Substitutions in an antibody Fv modeled against a Micromonospora flavin reductase

The starting design is an antibody Fv that sits on a mostly helical surface of a flavin reductase from Micromonospora. The target sequence may represent just one domain of the protein.

Target: MWTCDACGRDWPCPATRATPTDAARRATLIPEFSRITRRAIRDLRGRPGGPDPIAIVRRFLWFLPLTDEEARAVALRLR

Starting design: VH: EVQLQESGPSLVKPSQTLSLTCSVTGDSITSNYWSWIRKFPGNKLEYMGYIDSNGSTAYHPSLKSRISITRDTSKNQYYLQLNSVTTEDTATYYCASNDGDVWGAGTTVTVSS VL: DIVLTQSPATLSVTPGDSVSLSCRASQSDVIIVHWYQQKSHESPRLLIKYDTVRASGIPSRFSGSGSGTDFTLSINSVETEDFGMYFCQQVLNWPSTFGGGTKLEIK

In silico complex, binder last:
């Protein structure tokens, strides 16, 4: 399920993504959200008109400062 | 152009604290993430830790009890302290931007009696 | 910690040869690598980031790829300035770790 049950918006909620992420939290989030991103690419991108892979990476790995080219490379690796 | 330069002692006695300075020019230290990496004899690299743009740090678990990375934004410098060193800490120490794009020249530190 | 195993340890080639350097990760979950070159008495130089993206100023003869736990740096038509050490680094898992390196040397 790619929708937040609490707010009804796309998960992770905008409020969650706006919260600053410190170095210790990033260390715990990266492996979990890399796996989540792989699943999201499979689930959300599989149709014509699905979201751009860069947008999926930016949504689920929001705490990484990636350029568009880097985000595309991450998306390709995670597919 | 961003440049990094390590400074500090080249010889440290066992049980002492190793203290190194990285001076950053061409960028504000608060605009990037900054790392310490060391290279042991035999060409083995170890990522020691980093400090982010907000001053938050992450450390290699094997070093966590004895490492500290700090910064002084007014001097545009960040620092490595490694407590209770042994001969196993003999290495070339590099400061680098966390994305690996810019590296200092490296400073060789020998831990010896 | 994720272990990266680079092979071969030493690769002897003639300028003009094309070569592939291998980096293998100990776990099959999500891994992505950077590649570095380090010549004698120099600091590391970033070549490839996130498996495939060439860093600024890196010649097109350098390219990278990855599949599962296997990552490759390819050098088309090795030039004399390419001899030295090559390291891979995995960057998604904490702590970040480096491979043991491959020495590219003149035959």
């Amino acid at each position: 399920m790619w929708t937040c049950d609490a707010c009804g918006r796309d998960w992770p909620c905008p409020a969650t993504r706006a919260t600053p992420t410190d170095a210790a939290r990033r260390a715990t989030l990266i492996p979990e959200f890399s796996r989540i991103t792989r699943r999201a690419i499979r689930d959300l991108r599989g149709r014509p008109g699905g979201p751009d892979p860069i947008a999926i990476v930016r949504r689920f790995l929001w705490f990484l400062p990636l350029t568009d080219e880097e985000a595309r490379a991450v998306a390709l690796r995670l597919r | 152009e961003v440049q990094l330069q390590e400074s500090g002692p080249s010889l440290v006695k066992p049980s002492q604290t190793l203290s190194l300075t990285c001076s950053v020019t061409g960028d504000s230290i608060t605009s990037n993430y900054w790392s310490w990496i060391r290279k042991f004899p035999g060409n083995k690299l170890e990522y020691m830790g980093y400090i982010d743009s907000n001053g938050s740090t992450a450390y290699h678990p094997s070093l966590k009890s004895r490492i500290s990375i700090t910064r002084d934004t007014s001097k545009n410098q960040y620092y490595l302290q490694l407590n209770s060193v042994t001969t196993e800490d003999t290495a070339t120490y590099y400061c680098a931007s966390n994305d690996g794009d810019v590296w200092g020249a490296g400073t060789t530190v020998t831990v010896s009696s | 910690d994720i272990v990266l195993t680079q092979s071969p340890a030493t690769l002897s080639v003639t300028p003009g040869d094309s070569v592939s350097l291998s980096c293998r990760a100990s776990q099959s979950d999500v891994i992505i690598v950077h590649w570095y070159q380090q010549k004698s008495h120099e600091s590391p130089r970033l070549l490839i980031k996130y498996d495939t993206v060439r860093a600024s100023g890196i010649p097109s003869r350098f390219s990278g790829s990855g599949s599962g736990t296997d990552f490759t740096l390819s050098i088309n038509s090795v030039e004399t300035e390419d001899f030295g050490m090559y390291f891979c680094q995995q960057v998604l898992n904490w702590p970040s770790t480096f491979g043991g390196g491959t020495k590219l040397e003149i035959k």

The structures here are models, so every effect on binding is computed, not measured. Residues are numbered sequentially along each chain, not by an antibody scheme, and binder residues are labeled heavy or light.

Heavy CDR-H1 and CDR-H2 gather around target D22, A23 and R26. The light chain covers a broader area, spanning target A27 to R38 and L66 to L78. It mixes hydrophobic packing with salt bridges to target R35, R38, E70 and R77. Each design below is compared with the parent sequence, meaning the best one up to that point.

The first design makes heavy S56->M in CDR-H2, where the serine rests against target D22 and hydrogen bonds to the backbone of A23. Computed binding goes down. The model cannot place this variant reliably, but methionine lacks the hydroxyl and may be too long for this close polar contact.

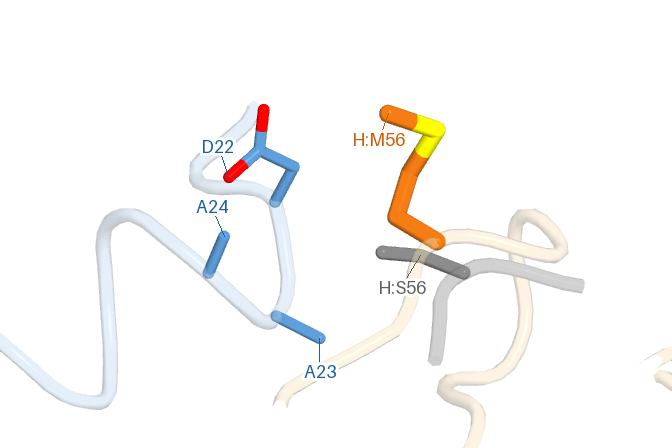
Heavy S56->M near target D22, A23 and A24, with the old side chain in gray, the new one in orange and target residues in blue. Each close-up shows one of several predicted models, with close polar atoms joined by dashes; some don't hold up in repeat predictions, and the text doesn't count them.

The next design combines heavy D52->Q with light V30->S and I32->Y in CDR-L1. Heavy D52 forms a salt bridge with target R26, light V30 touches target S34, R35 and L78, and light I32 lies against target V74 and R77. The combination is expected to reduce affinity sharply. No dependable pose emerges, and the lost charge, the diminished packing and the bulky tyrosine are all possible causes.

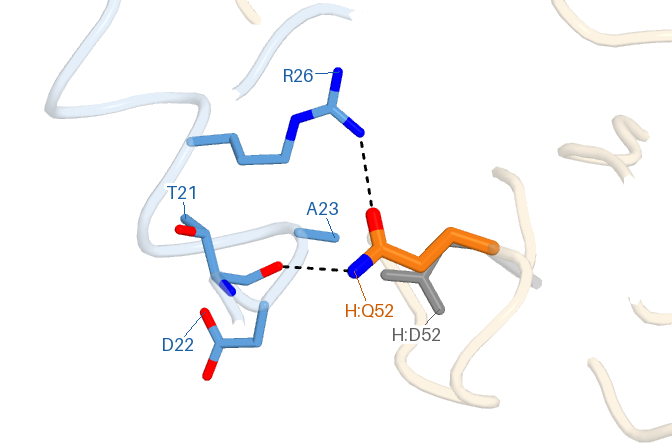
Heavy D52->Q beside target T21, D22, A23 and R26.

Light D51->T changes a CDR-L2 aspartate that forms a salt bridge with target R77. On its own, it is expected to hurt badly. The variant's placement is uncertain, but threonine can hydrogen bond without supplying a negative charge, which suggests that the charge matters here.

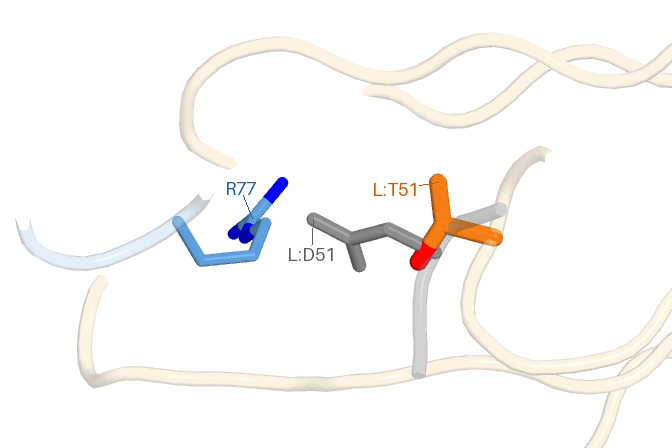
Light D51->T beside target R77.

Heavy D52->S and light D51->R together replace the aspartates paired with target R26 and R77, respectively. Computed binding falls steeply, and the model finds no convincing arrangement. Both salt bridges are given up, and the new arginine would probably repel target R77, though the two effects cannot be separated.

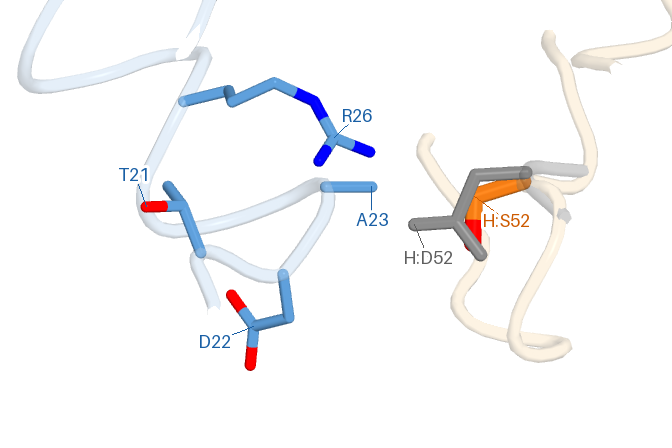
Heavy D52->S, laid onto the earlier design's pose, near target T21, D22, A23 and R26.

Another design joins heavy S56->N, light V30->I and light D51->Q. The original residues touch target D22 and A23, the S34, R35 and L78 patch, and R77, respectively. A large reduction in affinity is expected. Without a trustworthy pose, neutralizing light D51 is the leading suspect, given the threonine result, but the other substitutions may contribute.

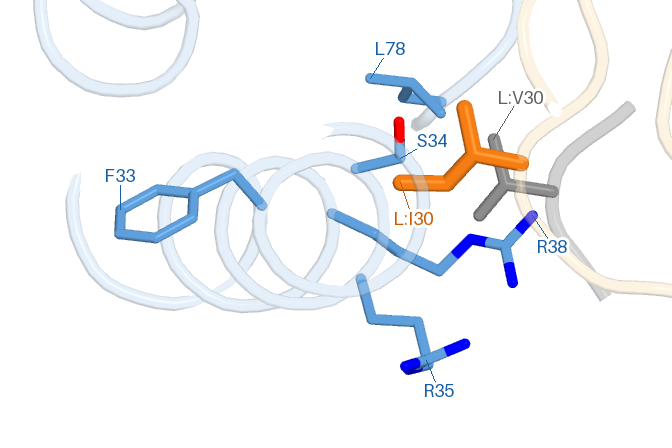
Light V30->I, laid onto the earlier design's pose, among target F33, S34, R35, R38 and L78.

Heavy Y50->D comes with light D29->S and V53->I. Heavy Y50 leans on target A23 and hydrogen bonds to R26, light D29 pairs with target R35 and R38, and light V53 touches target E69. Computed binding goes far down, leaving the docking unresolved. Losing the aromatic ring or the light D29 charge could explain it, and even the conservative isoleucine is not cleared.

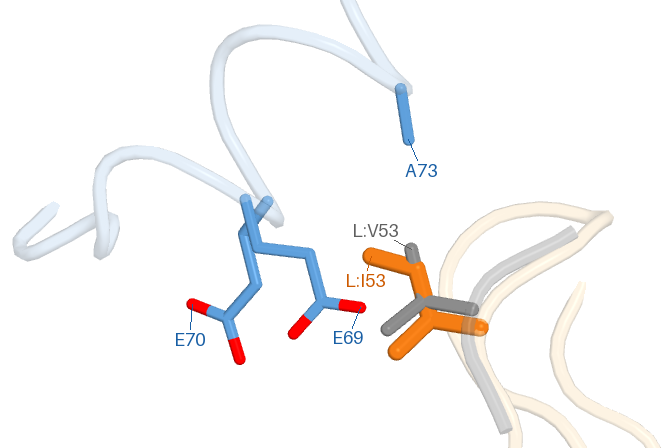
Light V53->I near target E69, E70 and A73.

In CDR-L3, light W94->F swaps the aromatic side chain that rests on target A27. Computed binding is essentially unchanged, so the parent sequence keeps tryptophan. Phenylalanine covers the same alanine, while heavy S56 adds packing on target A23 and light D51 on target R77. The smaller ring appears sufficient for this nonpolar contact.

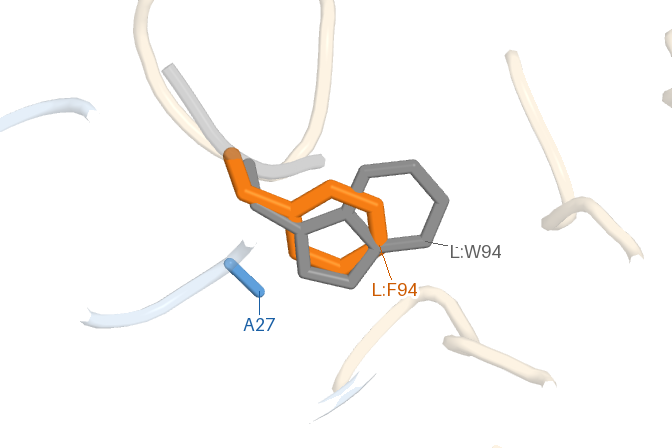
Light W94->F beside target A27.

Heavy Y33->W, heavy D52->K and light K49->L are tried together. Heavy Y33, in CDR-H1, packs against and hydrogen bonds to target R26, which is also the partner of heavy D52. Light K49, a framework residue, forms a salt bridge with target E70. The set is expected to hurt greatly and yields no reliable pose. Plausibly, a lysine facing target R26 is repelled, while leucine leaves target E70 without its counter-charge.

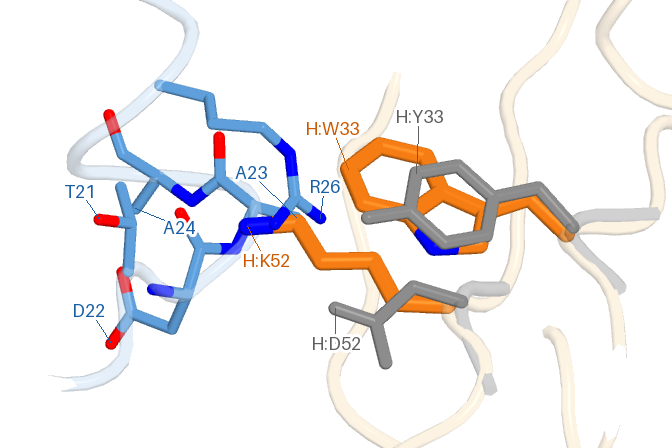
Heavy Y33->W and D52->K, laid onto the earlier design's pose, near target T21, D22, A23, A24 and R26.

The following design makes heavy N54->D, light V30->P and light N93->Q. Heavy N54, in CDR-H2, has no consistent target contact, light V30 touches target S34, R35 and L78, and light N93, in CDR-L3, only grazes target I30 and P31. The trio is expected to enhance affinity and becomes the parent sequence.

Heavy D54 brushes target T21 and R26, light P30 extends the valine's packing to target R38, and light Q93 settles against target P31. Light S28 gains a backbone hydrogen bond to target R38. Meanwhile, heavy Y50 loses its hydrogen bond to target R26, light D29 its salt bridge to target R35, and light I31 its backbone bond to target R77. Proline may steady CDR-L1 and glutamine may help by reaching farther, but neither can be credited alone.

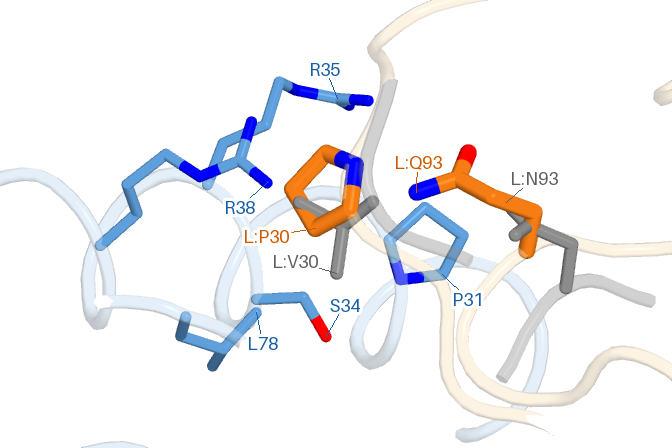
Light V30->P and N93->Q with target P31, S34, R35, R38 and L78.

Heavy D101->R reverses a charge in CDR-H3, at a position with no persistent contact with the target. Computed binding goes up, and the arginine joins the parent sequence. It makes no steady contact either, so the contacts do not explain the gain.

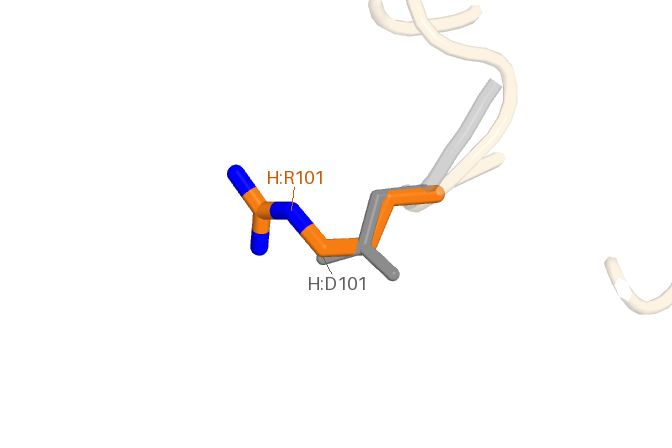
Heavy D101->R, with no target residue close enough to be drawn.

Next come heavy Y33->G, heavy S56->D and light S28->N. In this parent sequence, heavy Y33 only skims target R26, heavy S56 still touches target D22 and bonds to the A23 backbone, and light S28 has its backbone bond to target R38. Affinity is expected to drop substantially.

Heavy G33 makes no lasting contact, and heavy D56 packs against target D22 and A23 without the hydrogen bond. Light N28 preserves the bond to target R38, and light I31 regains its bond to target R77. An aspartate beside target D22 may be repelled, and glycine may loosen CDR-H1.

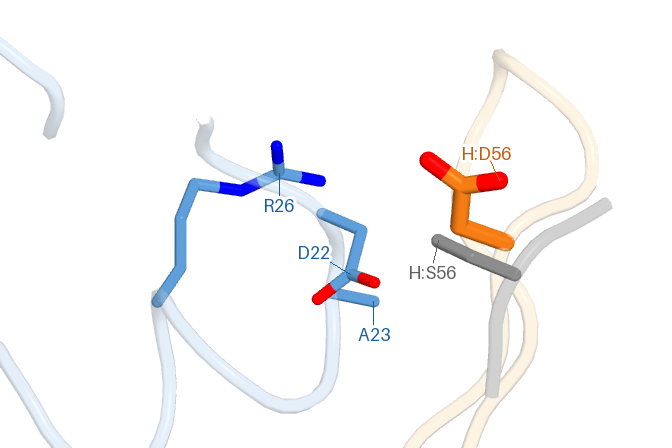
Heavy S56->D near target D22, A23 and R26.

Light D51->N replaces the salt-bridge partner of target R77 with a neutral amide of almost the same shape. Computed binding goes down sharply, and the model no longer settles on a pose. Since size scarcely changes, this is the clearest sign that the position needs a negative charge, consistent with the threonine, arginine and glutamine designs.

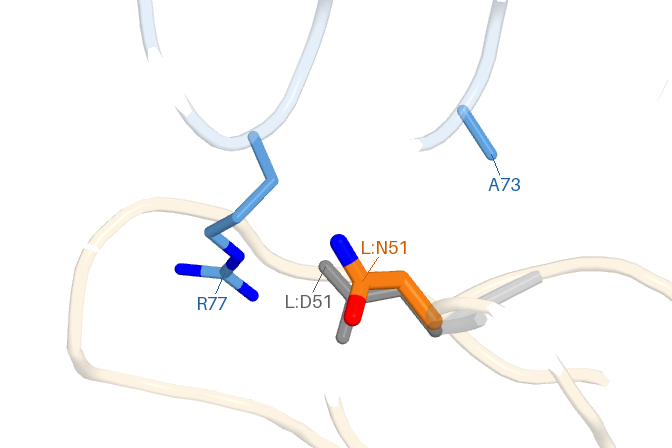
Light D51->N, laid onto the earlier design's pose, near target A73 and R77.

Light I32->L is paired with light Q93->N, a return to the starting residue. The isoleucine packs against target V74 and R77, and the glutamine against target P31. These substitutions are expected to hurt considerably.

Leucine keeps the same partners, but asparagine only grazes target I30 and P31. Light S28 loses its bond to target R38, light K49 its salt bridge to target E70, and light Y50 its packing on target L66. Gains elsewhere, including heavy Y33 against target P65 and a restored bridge from light D29 to target R35, evidently do not compensate. Altered branching or shorter reach may shift the whole light chain.

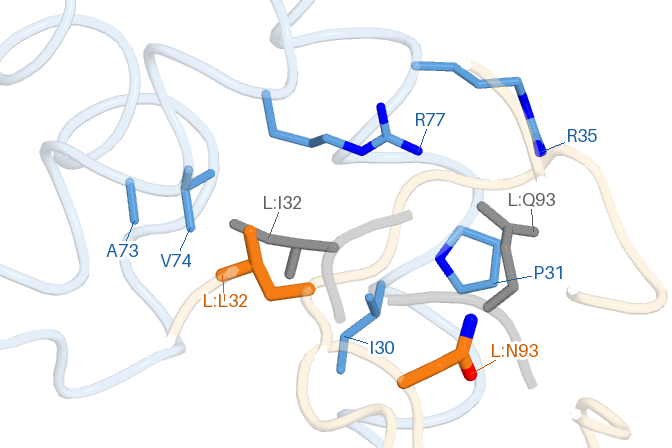
Light I32->L and Q93->N with target I30, P31, R35, A73, V74 and R77.

Heavy Y33->D and Y50->N replace two tyrosines. The first has only a glancing contact with target R26, and the second rests on target A23 and hydrogen bonds to its backbone. The pair is expected to help, and both enter the parent sequence.

Heavy D33 forms a salt bridge with target R26, while heavy N50 hardly reaches target A23. Heavy D52 now packs against that alanine and bonds to its backbone, as heavy S56 gives up its own bond there. Light L92 gains a backbone hydrogen bond to target S34. Added negative charge at the arginine is a likely benefit, and the smaller side chains may let heavy D52 approach, although neither substitution is tested alone.

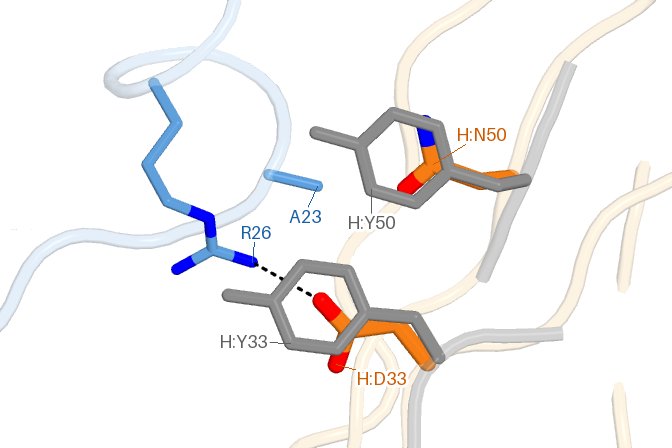
Heavy Y50->N and Y33->D beside target A23 and R26.

Light P30->E and L92->N put polar side chains at two packing positions. The proline touches target S34, R35 and R38, while the CDR-L3 leucine touches target I30 and L78 and has its backbone bond to S34. Computed binding falls a long way.

Glutamate packs against target R35, R38 and L78 and forms a salt bridge with R38. Asparagine hydrogen bonds to target S34 but loses the leucine's packing. Among other shifts, light S28 and D70 lose backbone bonds to target R38 and R77, respectively, and light W94 leaves target P31. The new salt bridge apparently cannot repay the lost nonpolar contact or loop rigidity.

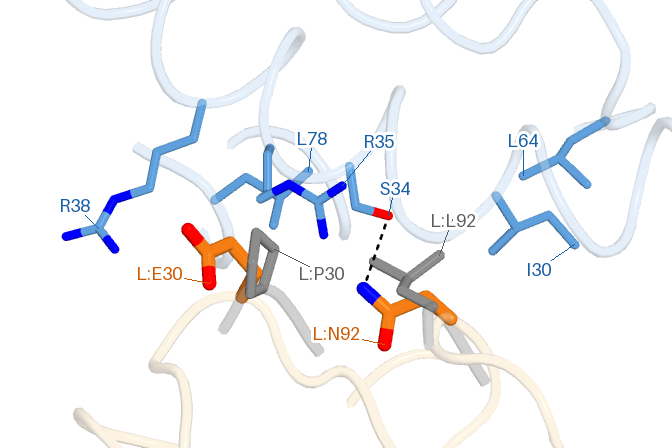
Light P30->E and L92->N with target I30, S34, R35, R38, L64 and L78.

Light I32->D replaces a side chain now nestled against target A73, V74 and R77. It is expected to reduce affinity severely, and no credible pose results. Despite the nearby arginine, this spot probably needs a nonpolar group, since burying a carboxylate against alanine and valine is costly. Shape may matter too, as the tyrosine and leucine designs also fare poorly, though both carry other substitutions.

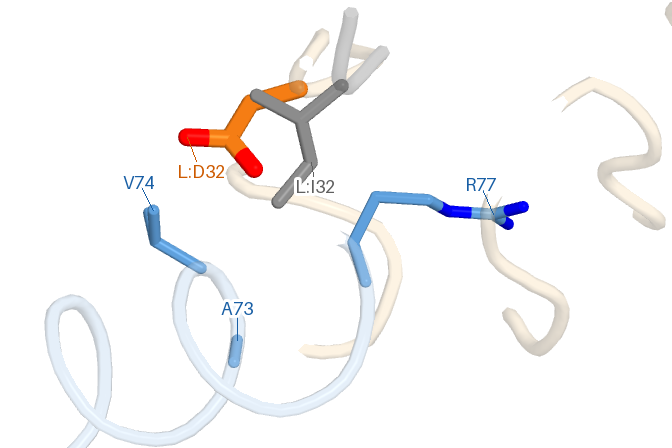
Light I32->D, laid onto the earlier design's pose, near target A73, V74 and R77.

The best design overall carries heavy Y33->D, Y50->N, N54->D and D101->R, with light V30->P and N93->Q. Its predicted binding is far better than that of the starting design, and its interface is modeled with confidence.

Final design: VH: EVQLQESGPSLVKPSQTLSLTCSVTGDSITSNDWSWIRKFPGNKLEYMGNIDSDGSTAYHPSLKSRISITRDTSKNQYYLQLNSVTTEDTATYYCASNDGRVWGAGTTVTVSS VL: DIVLTQSPATLSVTPGDSVSLSCRASQSDPIIVHWYQQKSHESPRLLIKYDTVRASGIPSRFSGSGSGTDFTLSINSVETEDFGMYFCQQVLQWPSTFGGGTKLEIK

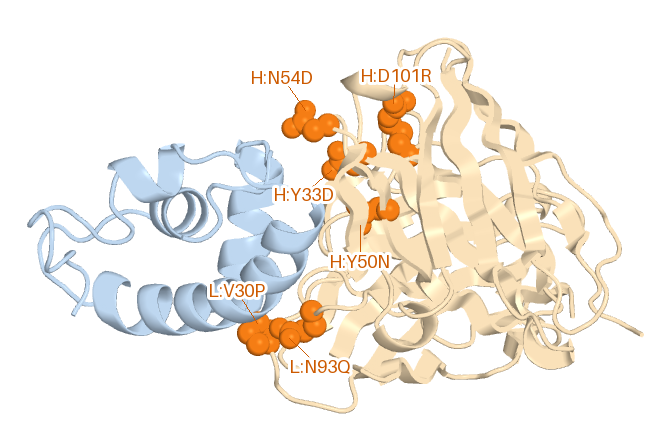
The whole final complex, with the target in pale blue, the binder in pale orange and side chains that differ from the start as orange spheres.

Against this target, the predictions favor acidic side chains facing its arginines. The firmest case is light D51 at target R77, where even asparagine is a poor replacement. Heavy D33 and D52 suit target R26, and light K49 complements target E70, though that evidence comes from combined substitutions. Heavy S56 appears best left small and neutral beside target D22, and heavy R101 is favored for reasons that remain unclear.

Around these charges, the predictions favor close packing: light I32 on target A73 and V74, light L92 on target I30 and L78, light P30 along target S34 to R38, and light Q93 on target P31. Light Y50 covers target L66, E70 and V74 but is never varied, and either tryptophan or phenylalanine serves at light 94 over target A27. The changes to avoid are neutralizing or reversing the aspartates that pair with target R26 and R77, and trading nonpolar packing for a charge simply because an arginine is nearby.